Designing a nanobody against Protein YffB

The target was Protein YffB, from Pseudomonadota: MIKLVGLKNCDTCRKAKKWLEAEGFTYAFHDVRGDGLSAEDVSGWAAKLGWEALLNHRGTTWRGLSEEQKADVDEAKAIALIVESPALMKRPVFVSGNEVILGFKQDQMDALHALK

The starting nanobody, numbered sequentially rather than by an antibody scheme, was: QVQLQESGGGLVEAGGSLRLSCLGSGLISSFNFVGWFRQAPGKEREFVASIFSADGRTNYADSVKGRFTISRDNAKNTVYLQMSSLKPEDTAVYYCAGFERTGSAVWGQGTQVTVSS

Predicted starting complex, target first:
């Protein structure tokens, strides 16, 4: 079973849902805006993927942060920012057991099949 | 970055056997897992089998279960795909791929397997 973490109004997340269904995966969707994110989950994903890979510097949520919030970001600060504003996390994220996959390109699709 | 090279492909009659090898330029056990994939002409690349570096757990596509076996020899830095009871529909270019924990992959160049009827 796969946990698909993202935003329900995100085009890539909708494509990922359709793909999972078409390929016969069992999955549950976690809408980060509605359901939020725990610091424990974000910390674990950051440890596996790297916090820099996980943090989204693109978009209005990042641009809306204060200069203090944007300054000198490290792992702990990135995790705190993402927990407070889940749209700052890149998406989609797929969680399968102990495996965490970021993104929805061919390599990630192939990895998901190999993990099944 | 570790590079991968497949070998062992060829022409074989239906019902026959082949063993494919995937050799790494660096430690193949540094990947989270290694998988075999295949692509027939005009079709999308599909998963065949995988083996995890830490515990040796294996997974197989339903279409090859019971006929193919993935294995690893760390001393030879090689992952194998033993193929038995080959069918014409197994004809494809076979690729090995090493996957990082992130899901990013390194792909070999492929080896052709052709199964004649």
């Amino acid at each position: 079973m796969i946990k698909l973490v993202g935003l329900k109004n995100c085009d890539t997340c909708r494509k990922a849902k359709k793909w999972l269904e078409a390929e016969g995966f069992t999955y549950a969707f976690h809408d980060v805006r509605g359901d939020g994110l725990s610091a424990e989950d974000v910390s674990g994903w950051a440890a596996k993927l790297g916090w820099e890979a996980l943090l989204n510097h693109r978009g209005t949520t990042w641009r809306g942060l204060s200069e203090e919030q944007k300054a000198d970001v490290d792992e702990a600060k990135a995790i705190a920012l993402i927990v407070e504003s889940p749209a700052l996390m890149k998406r989609p994220v797929f969680v399968s057991g102990n495996e965490v996959i970021l993104g929805f390109k061919q390599d990630q699709m192939d990895a998901l099949h190999a993990l099944k | 970055q570790v590079q991968l090279q497949e070998s062992g492909g060829g022409l074989v009659e239906a019902g026959g056997s082949l063993r494919l090898s995937c050799l790494g330029s660096g430690l193949i056990s540094s990947f989270n897992f290694v998988g075999w994939f295949r692509q027939a002409p005009g079709k999308e690349r599909e998963f065949v089998a995988s083996i995890f570096s830490a515990d040796g757990r294996t997974n197989y596509a339903d279409s090859v279960k019971g006929r193919f076996t993935i294995s690893r020899d760390n001393a030879k830095n090689t992952v194998y795909l033993q193929m038995s009871s080959l069918k014409p529909e197994d004809t494809a270019v076979y690729y090995c791929a090493g996957f990082e924990r992130t899901g990013s992959a390194v792909w070999g160049q492929g080896t052709q397997v052709t199964v004649s009827s």

Every structure and outcome described here was computed, and none was measured in an experiment.

The first design combined S50Y, F99N and S104R, and was predicted to bind far worse than the starting baseline. Originally, S50 in the nanobody's CDR2 loop hydrogen-bonded to the backbone of the target's A114. In CDR3, F99 packed against the target's D110 and A111, while S104 grazed its D107 and Q108. The variant had no reliable pose, so its contacts could not show which change was responsible.

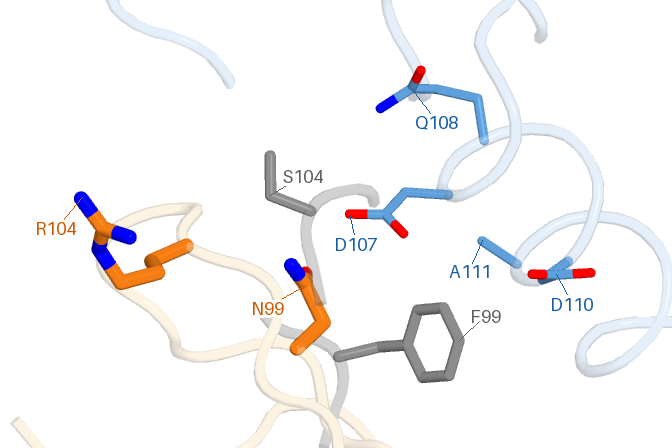
F99N and S104R overlaid on the earlier pose near the target's D107, Q108, D110 and A111, with old side chains gray, new ones orange and target residues blue. In every panel, a dashed line is a polar contact in that particular model; the discussion ignores those that don't recur across predictions.

Next came F52L, F99Y and R101Q, for a large predicted loss in binding. The nanobody's F52, in CDR2, had rested on the target's L115, and its R101, in CDR3, had brushed the target's K48 and the strand from E99 to I101. The changes removed an aromatic ring, added a hydroxyl to another and took away a positive charge. No dependable pose emerged to separate their effects.

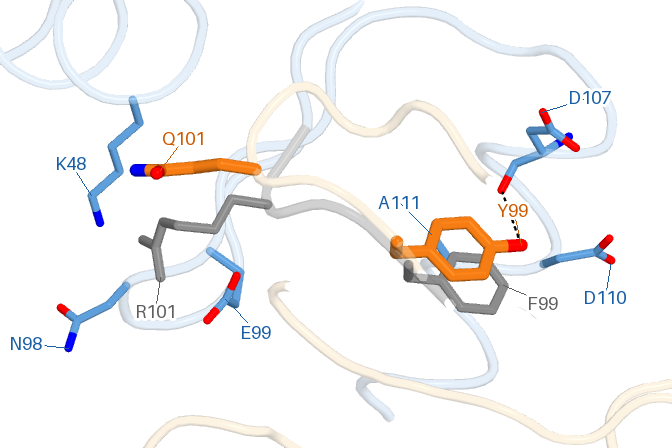
F99Y and R101Q beside the target's K48, E99, D107, D110 and A111.

Pairing F99Y with G103K was predicted to disfavor complex formation, and strongly so. The nanobody's G103, in CDR3, had lain lightly against the target's I101, D107, Q108 and A111. Lysine put a long, charged side chain where there had been none, so crowding was plausible, but the pose was uncertain and the tyrosine could also have contributed.

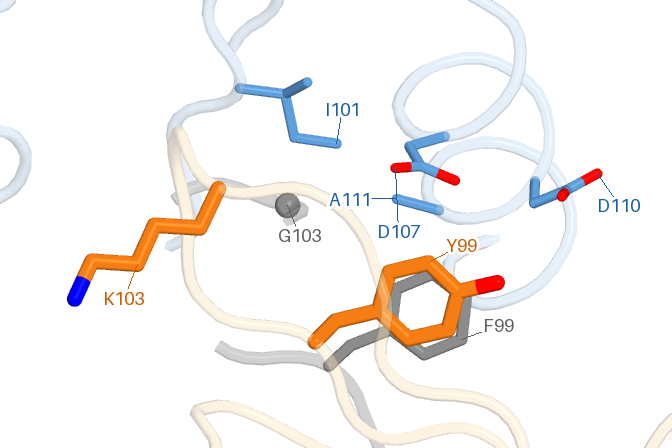
F99Y and G103K with the target's I101, D107, D110 and A111.

The nanobody carrying only N32P, in CDR1, roughly matched the baseline in predicted binding. Asparagine had hydrogen-bonded to the target's E99, whereas proline, which cannot donate such a bond, only skimmed it. Elsewhere, the nanobody's S50 gained packing against the target's A114. The lost bond appeared dispensable, or at least easily offset. With no clear gain, the change was not kept.

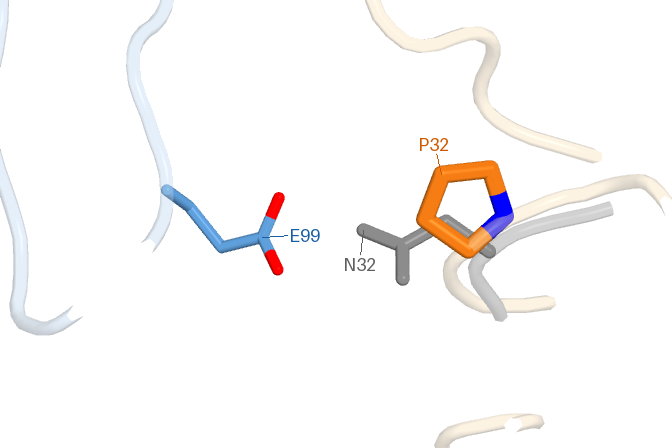
N32P next to the target's E99.

Evaluating G103Y alone gave poorer predicted binding. Where glycine had made only light contact, tyrosine hydrogen-bonded to the target's E99, packed against its E99, V100, I101, A111 and L115, and formed a backbone hydrogen bond to its Q108. Those richer contacts did not explain the result. One possibility was that the loop depended on glycine's small size or its freedom to adopt unusual backbone angles.

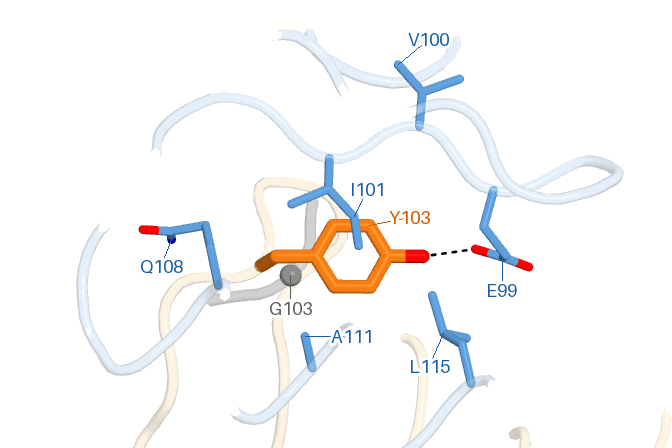
G103Y among the target's E99, V100, I101, Q108, A111 and L115.

For N59L with R101W, the predicted consequence was a steep drop in binding. The nanobody's N59, in CDR2, had hydrogen-bonded to the backbone of the target's A114, something a leucine side chain cannot do. Tryptophan meanwhile replaced a flexible arginine with a broad, rigid ring system. Either could have hurt, and the complex could not be modelled with confidence.

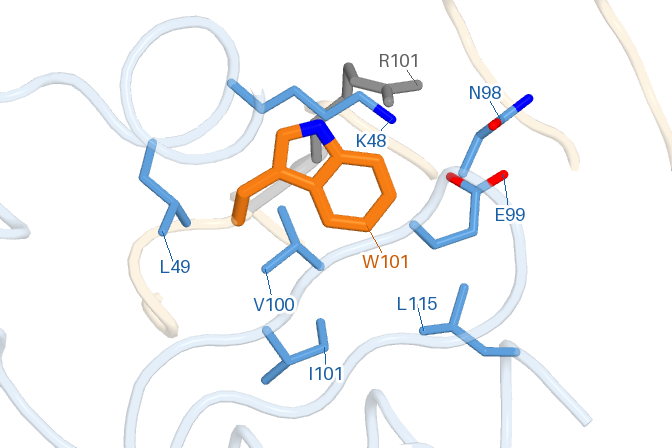
R101W near the target's K48, L49, E99, V100 and I101.

F52Y with N59S was expected to make complex formation much less favorable. Both were modest CDR2 changes: a hydroxyl on the ring that had packed against the target's L115, and a shorter polar group in place of the one bonded to the backbone of its A114. Serine may have lacked the reach, or the hydroxyl may have suited its surroundings poorly, but no trustworthy pose was available to decide.

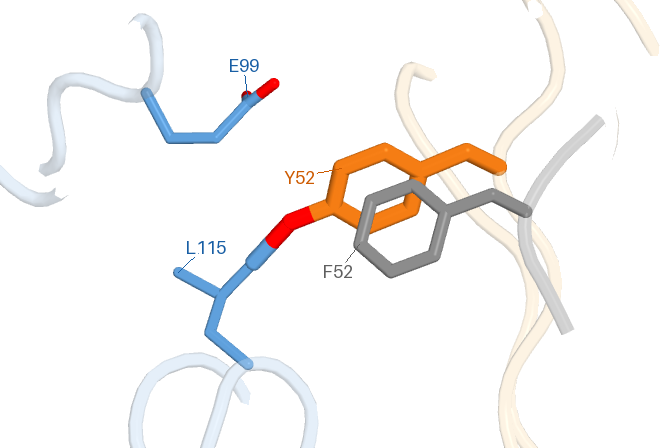
F52Y alongside the target's E99 and L115.

With S50Y as its only change, the nanobody fell far short of the baseline in predicted binding. The small serine had bonded to the backbone of the target's A114, and with tyrosine there was no convincing pose. A large ring probably did not fit so close to the target's helix. This change alone could have accounted for the first design's result, which left the effects of F99N and S104R open.

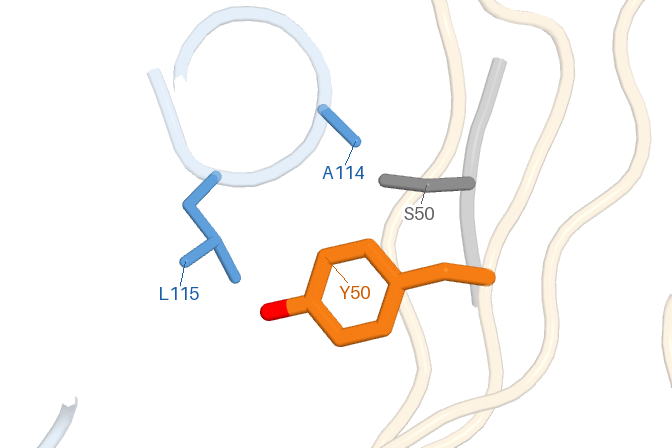
S50Y by the target's A114 and L115.

Assessing F33I, N59D and G103K together gave much weaker predicted binding. The nanobody's F33, in CDR1, had covered the target's A111, A114 and L115, a nonpolar patch well suited to an aromatic ring. Aspartate at nanobody position 59 lacked asparagine's hydrogen-bond donor, and lysine again displaced the CDR3 glycine. Without a settled pose, the loss could not be assigned to any one of them.

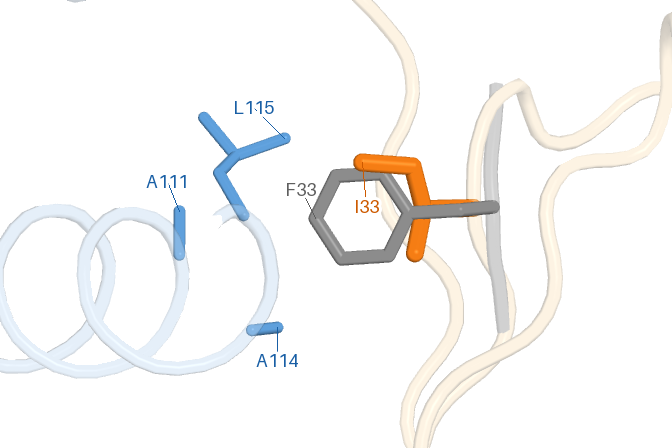
F33I overlaid on the earlier pose, with the target's A111, A114 and L115.

F99Y with S104Q brought a large computed loss. The nanobody's phenylalanine had packed on the target's D110 and A111, and its serine had only grazed the target's D107 and Q108. As in the earlier designs containing F99Y, no reliable pose was found. That recurrence cast suspicion on the added hydroxyl, although F99Y was never tested alone.

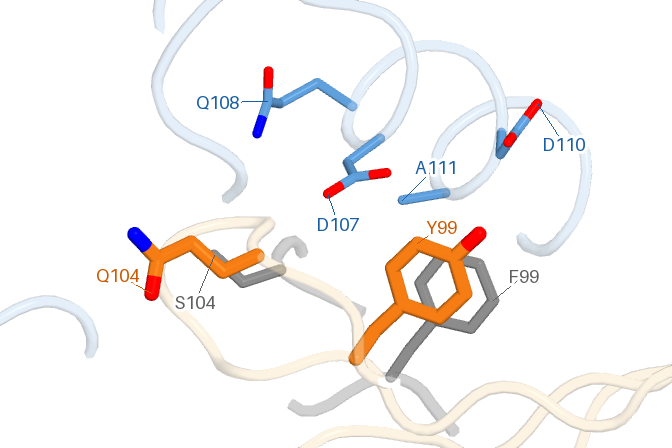
F99Y and S104Q near the target's D107, Q108, D110 and A111.

N32Y, F33E and A105H together were expected to disfavor the complex heavily. The nanobody's N32 had bonded to the target's E99, and its A105, in CDR3, had held the target's D107 through packing and a backbone hydrogen bond. Both became bulkier, while F33E put a negative charge where a ring had covered nonpolar residues. That looked costly, but the pose was too uncertain to confirm it.

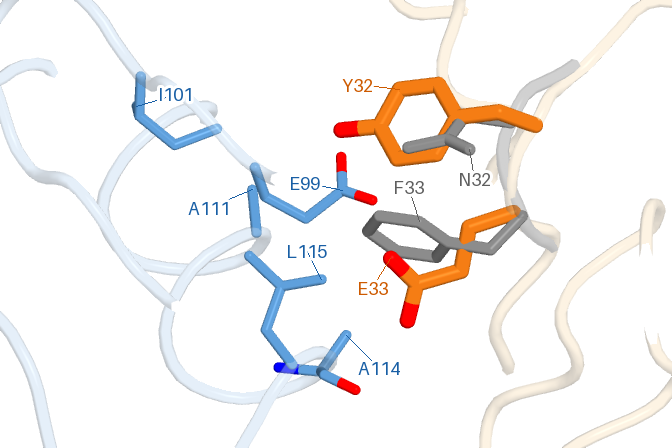
F33E and N32Y overlaid on the earlier pose, with the target's E99, I101, A111, A114 and L115.

The design carrying F33I, T102A and G103P underperformed the baseline in predicted binding. Isoleucine still packed on the target's L115 but no longer on A111 or A114. In CDR3, threonine's packing against the target's L49 vanished with alanine, and proline made only glancing contacts. The nanobody's framework residue W107 also lost its hydrogen bond to the target's D107. New contacts from the nanobody's S50, N59 and R101 apparently did not compensate.

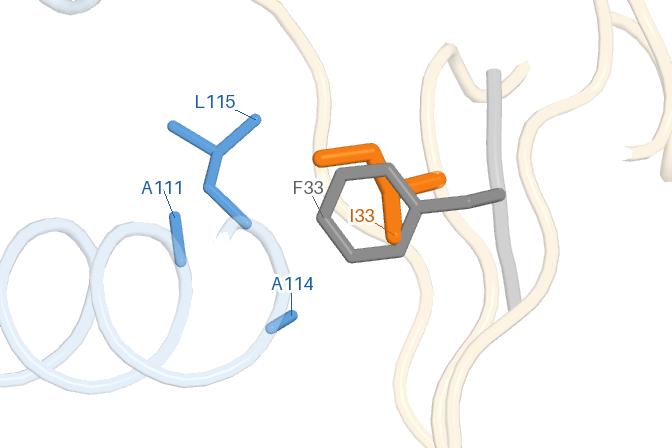
F33I facing the target's A111, A114 and L115.

Modelling E100L, R101H and S104D, all in CDR3, gave better predicted binding. Nanobody position 100 had no steady target contact before or after, and histidine, like arginine, only brushed the region around the target's K48 and V100. The clearest difference was that aspartate hydrogen-bonded to the target's Q108, which serine had merely grazed. That bond may have helped, despite the like charge of the target's D107 nearby, but the credit belonged to the group. All three changes entered the new baseline.

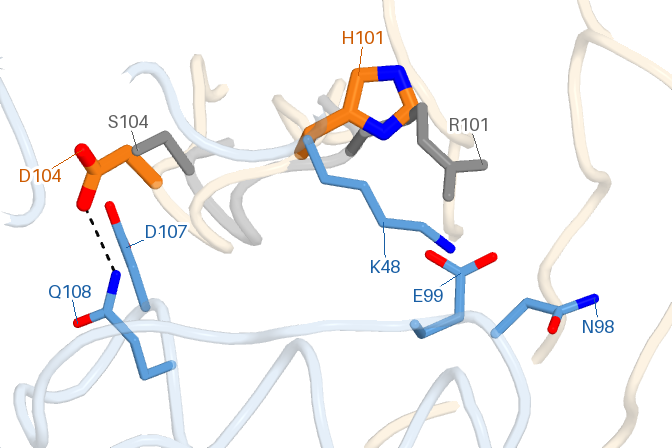
R101H and S104D with the target's K48, N98, E99, D107 and Q108.

Adding T102S produced a further predicted gain. In the new baseline, the nanobody's T102 made a backbone-to-backbone hydrogen bond with the target's L102, and serine preserved it, so the contacts offered no explanation. Dropping threonine's methyl group may have let the loop settle more comfortably against the target's strand. T102S was carried forward.

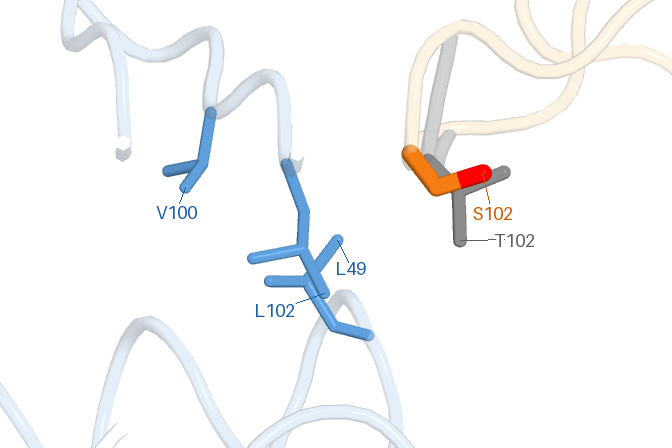
T102S beside the target's L49, V100 and L102.

N32P with S50A was predicted to favor complex formation. Proline again gave up the hydrogen bond to the target's E99, and alanine traded serine's bond to the backbone of the target's A114 for packing against that residue. The nanobody's R57 lost a salt bridge to the target's E99, but its F33 gained packing on that glutamate, its H101 packed on the target's K48, and its N59 bonded to the backbone of the target's K116. N32P had been neutral earlier, which hinted at a benefit from the small nonpolar alanine, though the baseline had since changed. Both joined the baseline.

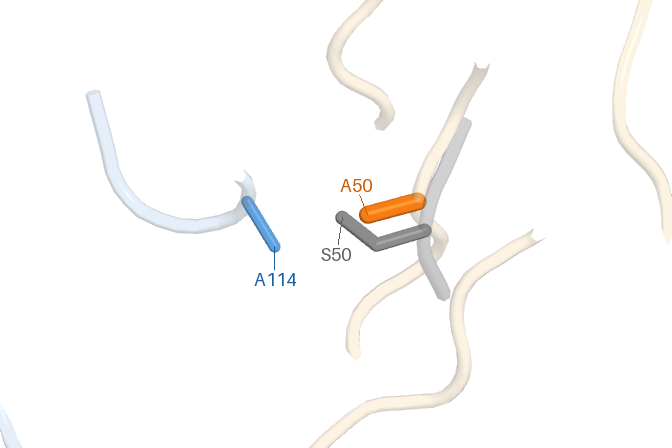
S50A next to the target's A114.

Carrying H101Q, D104H and A105K, the nanobody was predicted to bind far less well than the baseline. By now its H101 packed on the target's K48, hydrogen-bonded to E99 and paired backbones with V100, whereas glutamine made only faint contact. Histidine at nanobody position 104 lost the bond to the target's Q108. Lysine formed salt bridges with the target's D107 and D110, but alanine's backbone bond to D107 disappeared. The nanobody's W107 also lost its hold on both aspartates, and its S102 no longer paired with the target's L102. The new charge pairs seemed a poor exchange for that network.

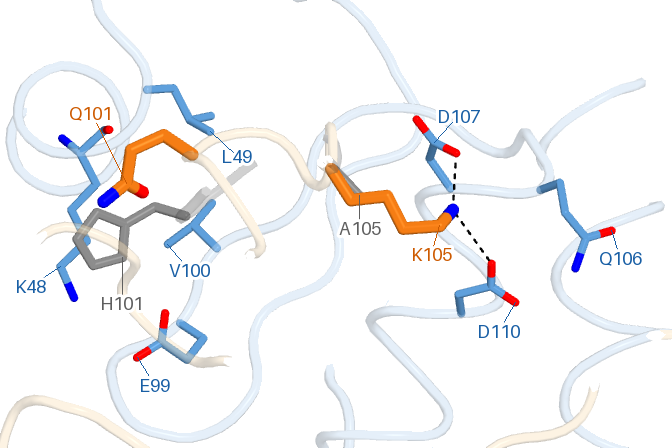
H101Q and A105K with the target's K48, E99, V100, D107 and D110.

Evaluating A50S, L100E and S102N gave much poorer predicted binding. Serine regained its bond to the target's A114 while still packing there, and asparagine kept the backbone bonds to the target's L102 and Q108. Glutamate lost only leucine's faint touch on the target's E99. The larger shift was at the unchanged nanobody residue H101, which lost its interactions with the target's K48, E99 and V100. Its neighbors may have helped position it, so even a residue with little target contact could have mattered.

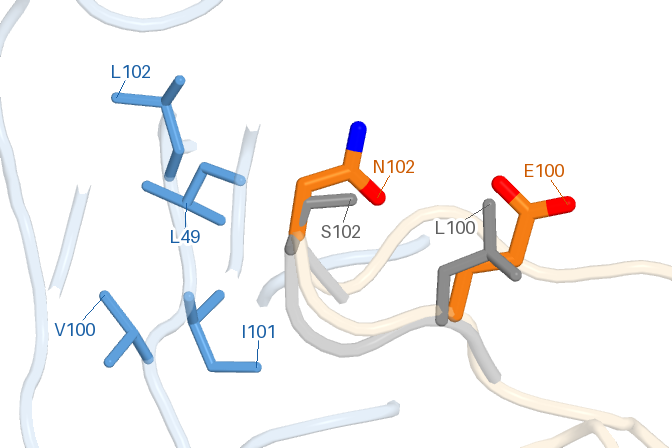
S102N and L100E near the target's L49, V100, I101 and L102.

A50S, G103A and D104G came with a large predicted loss. Serine again bonded to and packed on the target's A114, but alanine at nanobody position 103 had no steady contact, and glycine at 104 gave up the bond to the target's Q108. The nanobody's S102 gained packing on the target's L49, yet the backbone bonds from CDR3 to the target's V100, L102 and Q108 were lost. The loop appeared to have slipped off the strand, although no single change could be blamed.

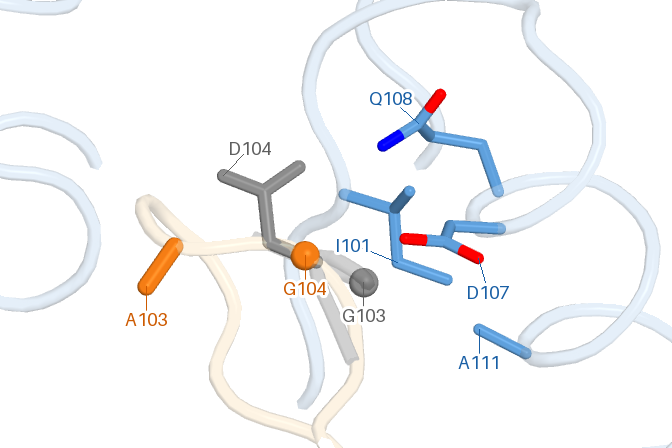
D104G and G103A with the target's I101, D107, Q108 and A111.

The best design overall carried N32P, S50A, E100L, R101H, T102S and S104D. It had a confidently modelled interface and was predicted to bind far better than the start.

Its sequence was: QVQLQESGGGLVEAGGSLRLSCLGSGLISSFPFVGWFRQAPGKEREFVAAIFSADGRTNYADSVKGRFTISRDNAKNTVYLQMSSLKPEDTAVYYCAGFLHSGDAVWGQGTQVTVSS

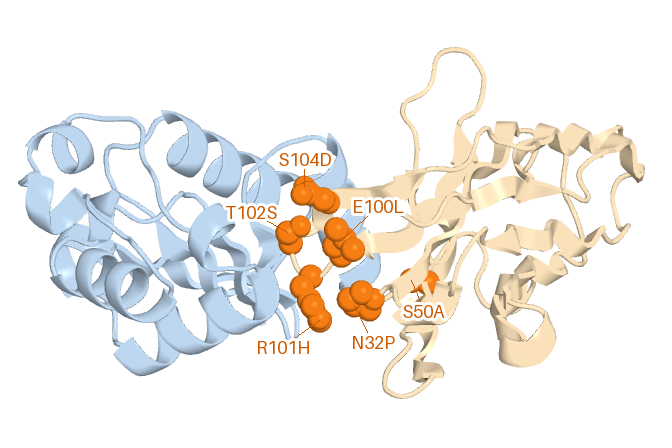
The final complex, with the target pale blue, the nanobody pale orange and side chains that differ from the start as orange spheres.

Against YffB, the predictions favored a binder that covered the target's C-terminal helix and paired with the neighboring strand. The nanobody's F33, F47, F52 and F99 laid aromatic rings over the helix from D110 to L115, and every design replacing F33, F52 or F99 fared worse, though always with other changes present. Nanobody position 50 suited a small side chain, with alanine in the best design, and N59 supplied an amide for the target's backbone at A114 and K116. In the nanobody's framework, F37, R45 and W107 met the target's D110 through packing and a salt bridge, while W107 also bonded to its D107.

In CDR3, the predictions favored leucine at 100, histidine at 101, serine at 102, glycine at 103, aspartate at 104 and alanine at 105. Together these supported backbone pairing with the target's V100 and L102 and hydrogen bonds to its E99, D107 and Q108. The clearest things to avoid were bulky rings at nanobody positions 50 and 103, followed by combinations that disturbed the loop's backbone bonds. Extra contacts, even salt bridges, did not by themselves improve predicted binding.